# Fitting a minibinder to the thiol-disulfide oxidoreductase DCC

This site on the thiol-disulfide oxidoreductase DCC from Verrucomicrobiota poses a problem of mixed chemistry. A glycine- and proline-containing loop and a largely hydrophobic strand lie among glutamates and arginines, so a binder has to cover nonpolar surface while accommodating charges of both signs. The starting point was a 75-residue minibinder with three helices.

Target sequence: MRQDNRGVIYFDGVCGLCNRFVRFVLRRDRRHVFRYAPLQGASFHNLVEESGIPPRSDSLVVVWYTGEGREQIFVRGQAVLVILRQLPSYRWLAALLGILPLPWLDRLYDRVAAGRYRFFGKSEICRKPTEEEERYFLD

Starting binder: SLEYEMLEVAARLARKIRAKHGREPMSTDEFMNLYYQAGITPEELVAFYGEQAKKDPALRADYAELKRLYEKIRQ

All structures and outcomes here came from computational prediction, not measurement. Each candidate was compared with the parent sequence, the best design up to that point.

## The central loop and its flanks

With Gln37 to Phe, Glu44 to Ile, Leu45 to Ala and Tyr49 to His, binding was predicted to worsen. Phe37 kept a main-chain hydrogen bond to target Arg76 but lost the glutamine's contacts with Val75, Gln78 and Leu102. Ile44 gave up a salt bridge to target Arg56, while Ala45 and His49 only grazed the target's Pro54 and Gly52. No one loss could be singled out.

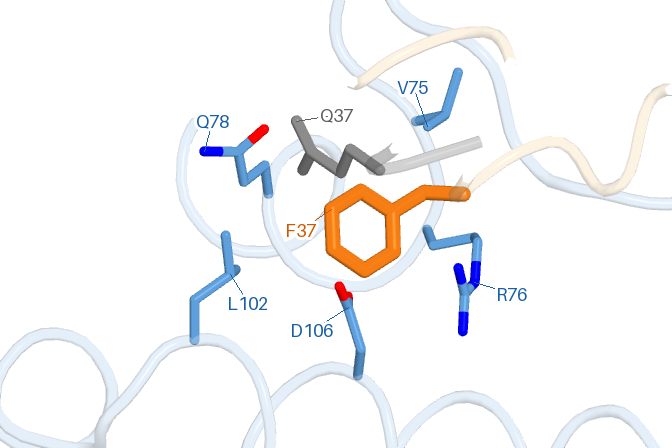
Gln37 to Phe near target Val75, Arg76, Gln78 and Leu102, with the old side chain gray, the new one orange and target residues blue. The close-ups each come from a single predicted structure, whose polar contacts are dashed; some don't hold up in repeat predictions, and the text doesn't count them.

In the His21 to Gln variant, the modelled interaction was weakened. Both side chains, on the binder's first helix, rested against target Glu50, so the contacts offered no clear explanation.

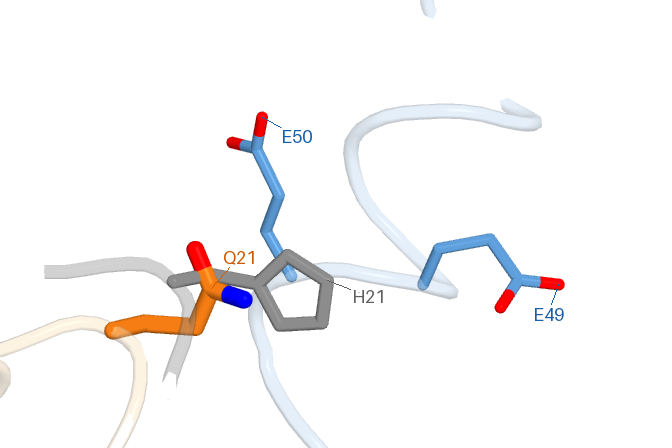
His21 to Gln beside target Glu49 and Glu50.

Assuming the binder acquired Ile17 to Val, Ala38 to Ser, Glu44 to Asp and Phe48 to Met, the complex was expected to be less stable. Val17 and Ser38 kept their predecessors' contacts, but the shorter Asp44 lost target Arg56. Phe48, on the third helix, had covered target Val48 and the loop from Gly52 to Pro55, whereas methionine reached only Ile53 and Pro54. Either loss could have contributed.

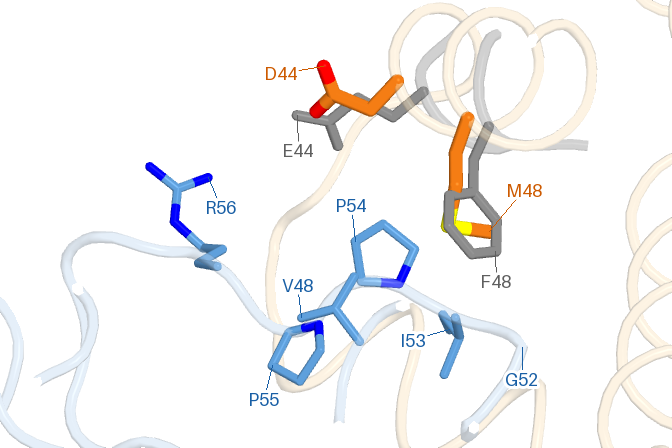
Phe48 to Met and Glu44 to Asp against target Val48 and the stretch from Gly52 to Arg56.

Taken alone, the Ile40 to Arg variant was predicted to bind less tightly than the parent sequence. This binder loop residue still lay against target Pro54 and Arg56, and even added a hydrogen bond to the Pro54 backbone. Placing a positive charge beside Arg56 may have cost more than that bond returned.

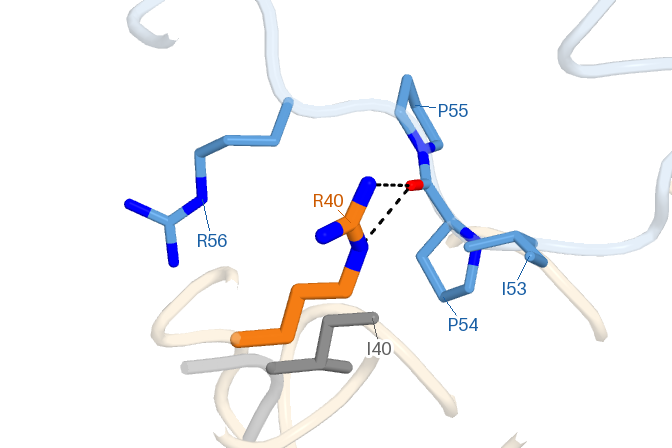
Ile40 to Arg beside target Ile53, Pro54, Pro55 and Arg56.

## The strand and its approaches

Glu24 to Trp gave what was likely a better binder, by prediction. The glutamate, in the loop after the binder's first helix, had formed a salt bridge with target Arg70 and a hydrogen bond to the Glu71 backbone. Tryptophan gave up both and lay across Gly69 and Arg70. A broad ring plausibly suited the flat surface of a glycine and an arginine better than an exposed ion pair did. This became the parent sequence.

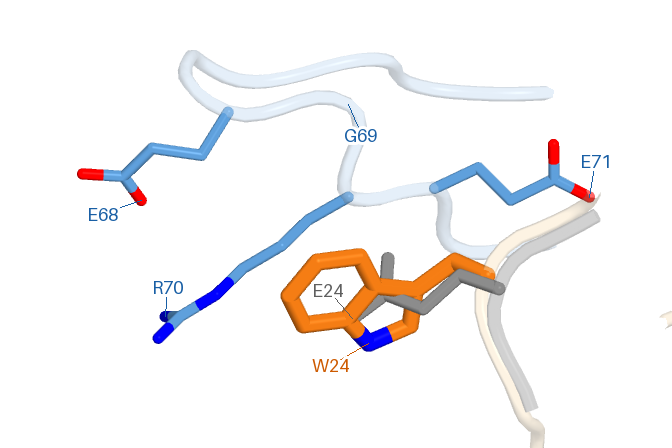
Glu24 to Trp against target Glu68, Gly69, Arg70 and Glu71.

With Arg23 to Asn, Met26 to Gln, Phe48 to Val and Tyr49 to Phe, predicted binding worsened sharply, and the binder could not be placed reliably. In the parent sequence, Arg23 had paired with target Glu50 and Glu71, Met26 had touched Ile53, Phe48 had covered the central loop, and Tyr49 had bonded to the Gly52 backbone. The mutations removed a charge, nonpolar bulk and a hydroxyl at once.

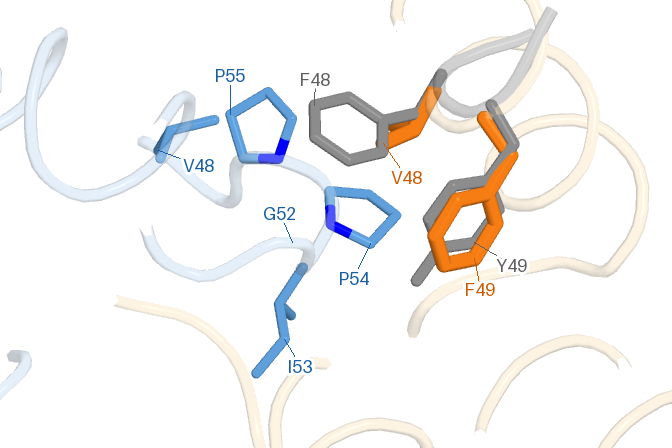
Phe48 to Val and Tyr49 to Phe, laid onto the earlier design's pose, with target Val48 and Gly52 to Pro55.

In the variant combining Ile17 to Lys, His21 to Arg, Arg23 to Ile and Trp24 to Ser, the computed interaction was greatly weakened. No trustworthy complex emerged. Isoleucine could not have reproduced Arg23's salt bridges, nor serine the ring over target Gly69 and Arg70, but the changes facing target Gly52 and Glu50 may also have mattered.

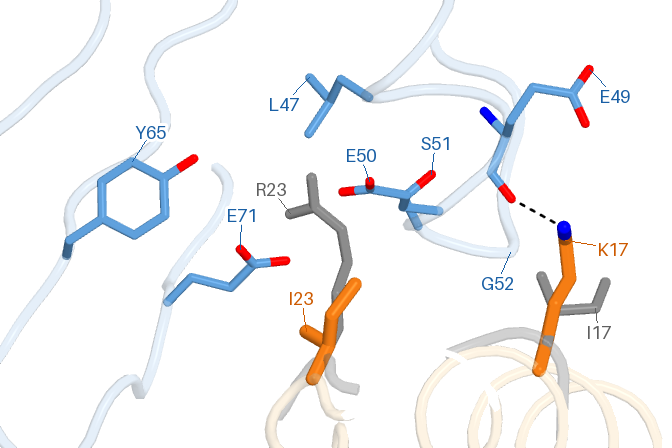
Arg23 to Ile and Ile17 to Lys near target Glu50, Gly52, Tyr65 and Glu71.

Given Glu8 to Asn, Trp24 to Tyr, Leu34 to Asn and Gln37 to Glu, the complex was expected to be much less stable. Binder position 8 made no lasting contact either way, and Tyr24 only brushed target Arg70 and Glu71. On the second helix, Asn34 kept target Ile53 but lost the leucine's packing against Ile73 and Val75. Glu37 lost the glutamine's contacts and put a negative charge near target Asp106. Lost hydrophobic cover and repulsion were both plausible causes.

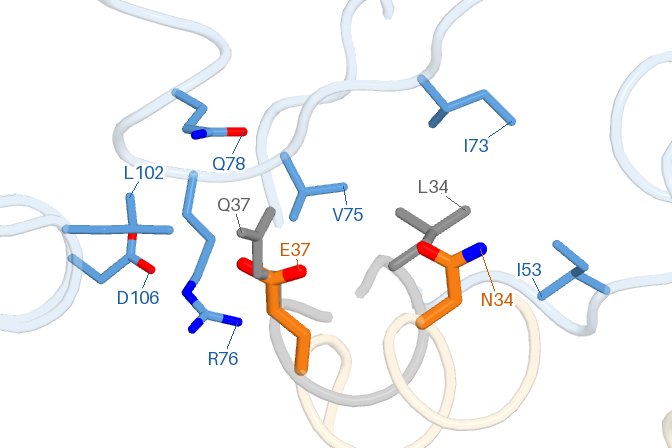
Gln37 to Glu and Leu34 to Asn facing target Ile53, Ile73, Val75 and Asp106.

The candidate carrying Ala14 to Pro, Trp24 to Tyr, Asn33 to Gln and Ala38 to Glu was predicted to bind more tightly than the parent sequence. Pro14 stayed against target Gly52, and this time Tyr24 hydrogen-bonded to Arg70 and packed against both Arg70 and Glu71. Gln33 reached target Gln78 and Leu102, where the shorter asparagine had made no stable contact. Glu38 kept its main-chain bond to target Arg56, added packing against Arg56 and Val75, and hydrogen-bonded to Ser59.

Nearby, binder Gln37 gained contacts with target Val75 and Asp106, and Gly39 bonded to Arg56, though a few contacts elsewhere lapsed. The credit could not be divided, and all four mutations passed into the parent sequence.

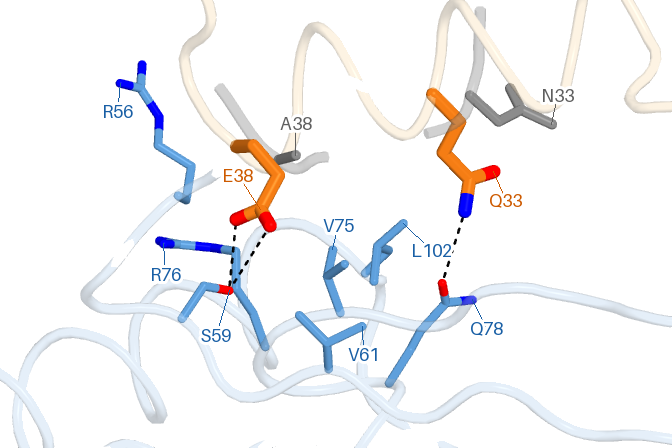
Ala38 to Glu and Asn33 to Gln near target Arg56, Ser59, Val75, Gln78 and Leu102.

## The charges on either side of the loop

Glu44 to Leu made for a likely much poorer binder in the model. Leucine found some packing against target Pro54 but gave up the salt bridge to Arg56, and binder Tyr24 also lost its hydrogen bond to Arg70. Unlike the ion pair at position 24, this one was apparently worth more than the nonpolar contact that replaced it.

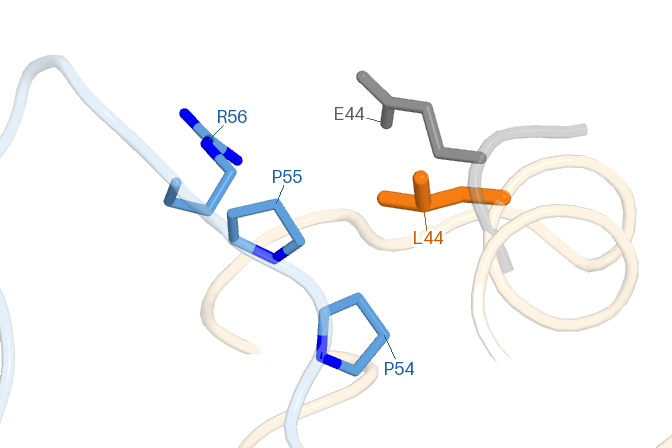
Glu44 to Leu beside target Pro54, Pro55 and Arg56.

Binding with Glu38 to Asp was predicted to worsen. The shorter acid kept the same contacts with target Arg56, Ser59 and Val75, so the cause was not evident locally. Elsewhere, binder Gln33 left target Leu102 and binder Gln52 lost its bond to Glu49, perhaps reflecting a small shift in seating.

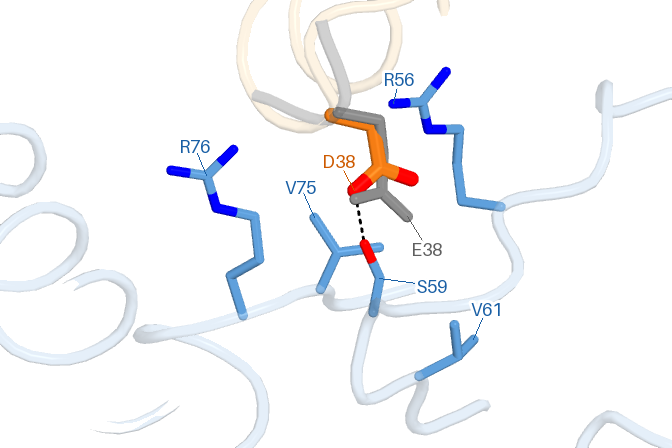
Glu38 to Asp among target Arg56, Ser59, Val61, Val75 and Arg76.

In the variant with Arg23 to Val, Met26 to Phe, Gly39 to Glu and Tyr49 to Arg, the predicted interaction was severely weakened, leaving the binder's position uncertain. Arg23 had by then been bonding to target Tyr65 as well as Glu50 and Glu71, which valine could not do. The other mutations altered residues that had met target Ile53, Arg56 and Gly52, so the arginine's share remained unknown.

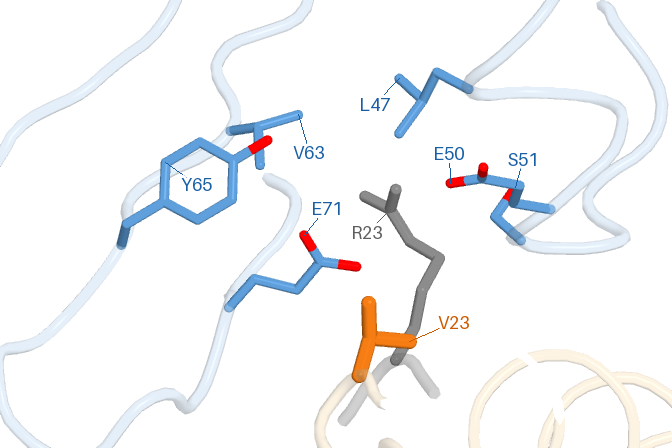
Arg23 to Val near target Glu50, Tyr65 and Glu71.

Assuming the binder took on Pro14 to Glu, Arg18 to Ile, Leu34 to Met and Glu38 to Lys, the complex was expected to be far less stable. There was no dependable pose to inspect. Ile18 could not have kept the salt bridge to target Glu71, and Lys38 would have brought positive charge toward Arg56. The changes against target Gly52, Ile73 and Val75 could have added to the cost.

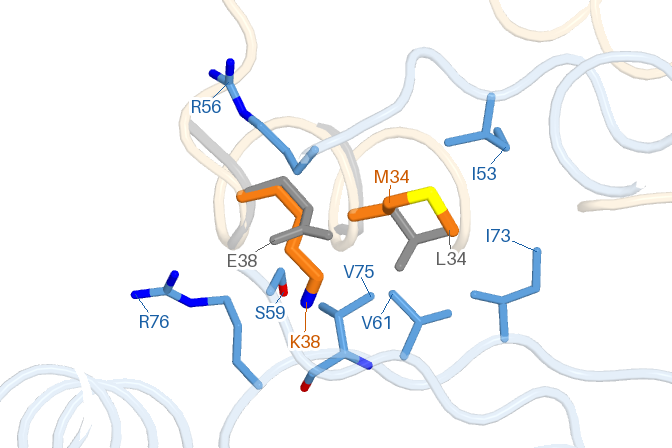
Glu38 to Lys and Leu34 to Met, laid onto the earlier design's pose, near target Arg56, Ser59, Ile73 and Val75.

## Around the target's Glu49 to Gly52

On its own, the Tyr49 to Ile variant was predicted to bind less tightly than the parent sequence. The tyrosine had rested on target Gly52 and hydrogen-bonded to its backbone, while isoleucine made no persistent contact. Glycine leaves its main chain accessible, which probably favored a long aromatic residue with a hydroxyl at its tip.

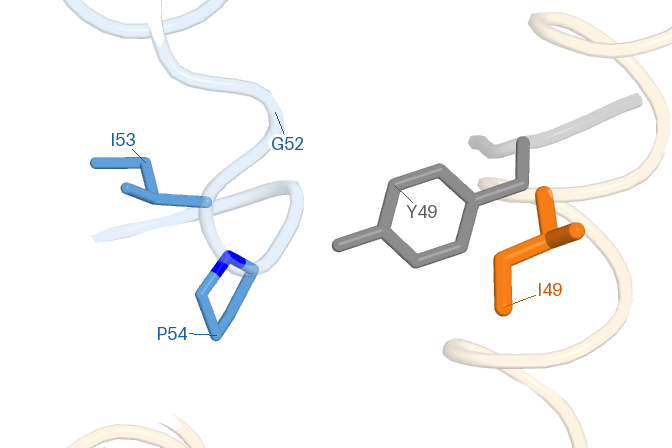
Tyr49 to Ile beside target Gly52, Ile53 and Pro54.

Arg18 to Asp produced a likely far poorer binder, by prediction, with no convincing placement on the target. From the first helix, the arginine had packed against target Ser51 and paired with Glu71. Aspartate both shortened the side chain and reversed its charge, presumably turning attraction to this acidic patch into repulsion.

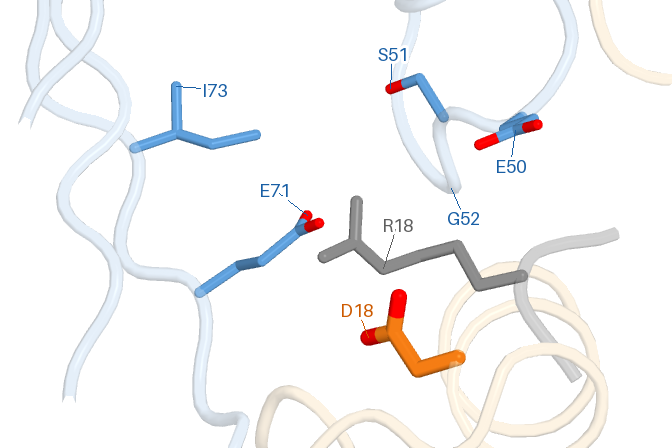
Arg18 to Asp near target Glu50, Ser51 and Glu71.

With Gln52 to Met, predicted binding improved. This third-helix residue exchanged a hydrogen bond to target Glu49 for packing against the same residue. Binder Lys55 already paired with that glutamate's charge, so covering its nonpolar portion may have been more useful than another polar bond. Met52 was carried into the parent sequence.

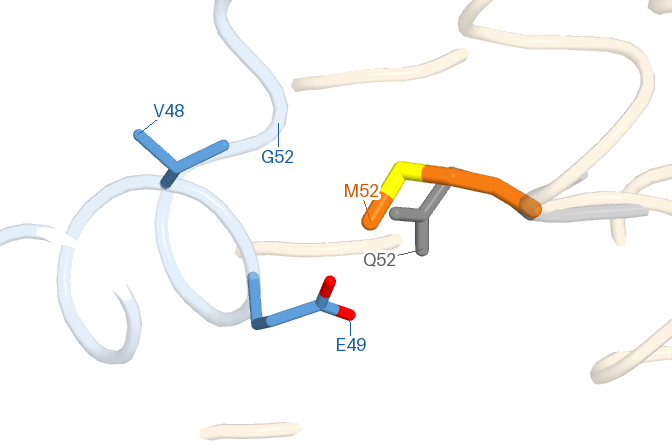
Gln52 to Met against target Val48, Glu49 and Gly52.

## The target's Arg56 and Arg70

In the variant bearing Tyr24 to Arg, Gly39 to Asp, Ile40 to Gln and Glu44 to Asp, the modelled interaction was greatly weakened. Arg24 bonded to the target's Glu71 backbone but lost the hydrogen bond to Arg70 and set a like charge against it. Gln40 added a bond to the target's Pro54 backbone, while Asp39 and Asp44 both lost hold of Arg56. Aspartate at 44 again seemed too short, though it was not tested alone.

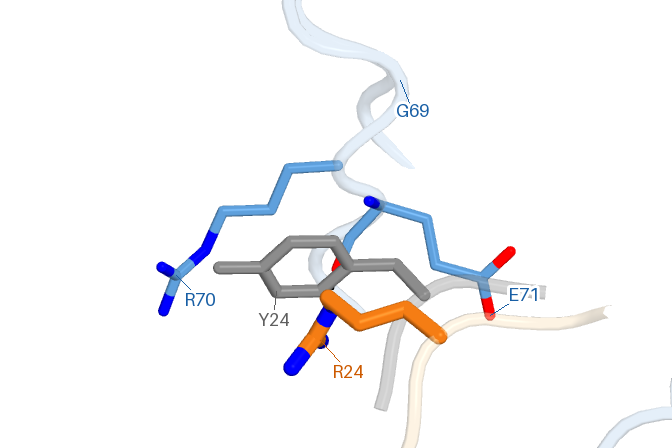
Tyr24 to Arg beside target Gly69, Arg70 and Glu71.

Were the binder to acquire Glu44 to Gln, the complex was expected to be much less stable. Glutamine has nearly the same shape as glutamate but no charge, and it made no lasting target contact. Binder Gly39 also lost its bond to target Arg56, and Phe31 left Ile53. This was the cleanest sign that the charge at position 44 mattered.

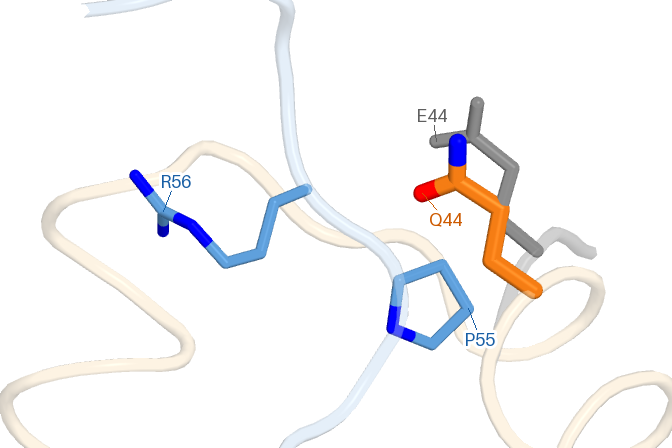
Glu44 to Gln near target Pro55 and Arg56.

The candidate with His21 to Lys, Glu38 to Tyr, Ile40 to Tyr and Phe48 to Tyr was predicted to bind far less tightly than the parent sequence. Lys21 still touched target Glu50 but formed no salt bridge. Tyr38 lost the bond to target Ser59, Tyr40 gained contacts with Arg56 and the Pro54 backbone, and Tyr48 lost Val48 and Gly52. Three tyrosines may have crowded the loop, but their effects could not be separated.

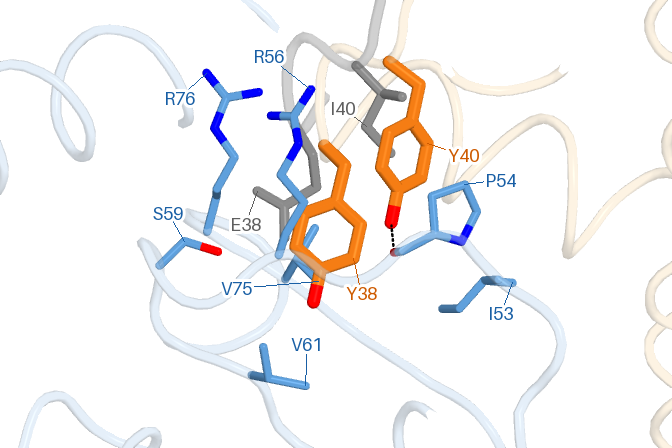
Glu38 to Tyr and Ile40 to Tyr near target Pro54, Arg56, Ser59 and Val75.

## What the target asks of a binder

The best design carried Ala14 to Pro, Glu24 to Tyr, Asn33 to Gln, Ala38 to Glu and Gln52 to Met. Its interface was modelled with confidence, and its predicted binding was far better than that of the starting sequence.

Final binder: SLEYEMLEVAARLPRKIRAKHGRYPMSTDEFMQLYYQEGITPEELVAFYGEMAKKDPALRADYAELKRLYEKIRQ

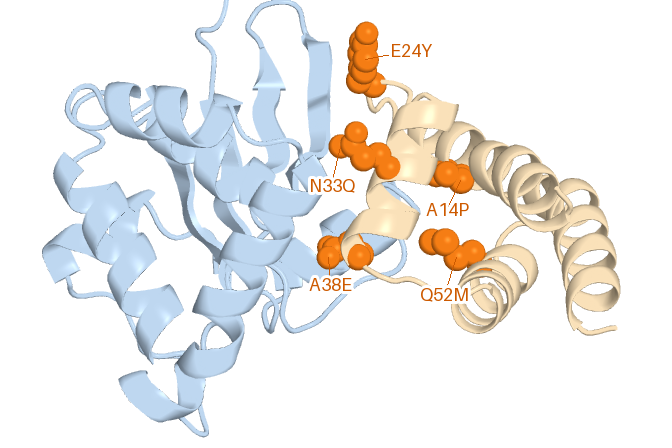
The final complex, with the target pale blue, the binder pale orange and side chains that differ from the start shown as orange spheres.

The predictions favored a nonpolar center held between matched charges. Single mutations argued most strongly for the binder's Glu44 opposite target Arg56 and its Arg18 opposite Glu71. They also supported Tyr49 at the target's Gly52, Met52 against Glu49, His21 against Glu50, Ile40 beside Pro54, glutamate over aspartate at binder position 38, and an aromatic ring at 24 against Arg70.

Evidence for the rest came only from combined mutations. It favored the binder's Phe48 across the central loop, Leu34 on the hydrophobic strand, Arg23 between two target glutamates, and neutral glutamines at 33 and 37 reaching toward target Gln78, Leu102 and Asp106.

The predictions discouraged shortening or neutralizing Glu44, thinning the cover over the loop and strand, and placing like charges beside target Arg56, Glu71 or Asp106. An extra hydrogen bond was no guarantee of improvement, and at binder positions 24 and 52 the model preferred packing to the original polar contact.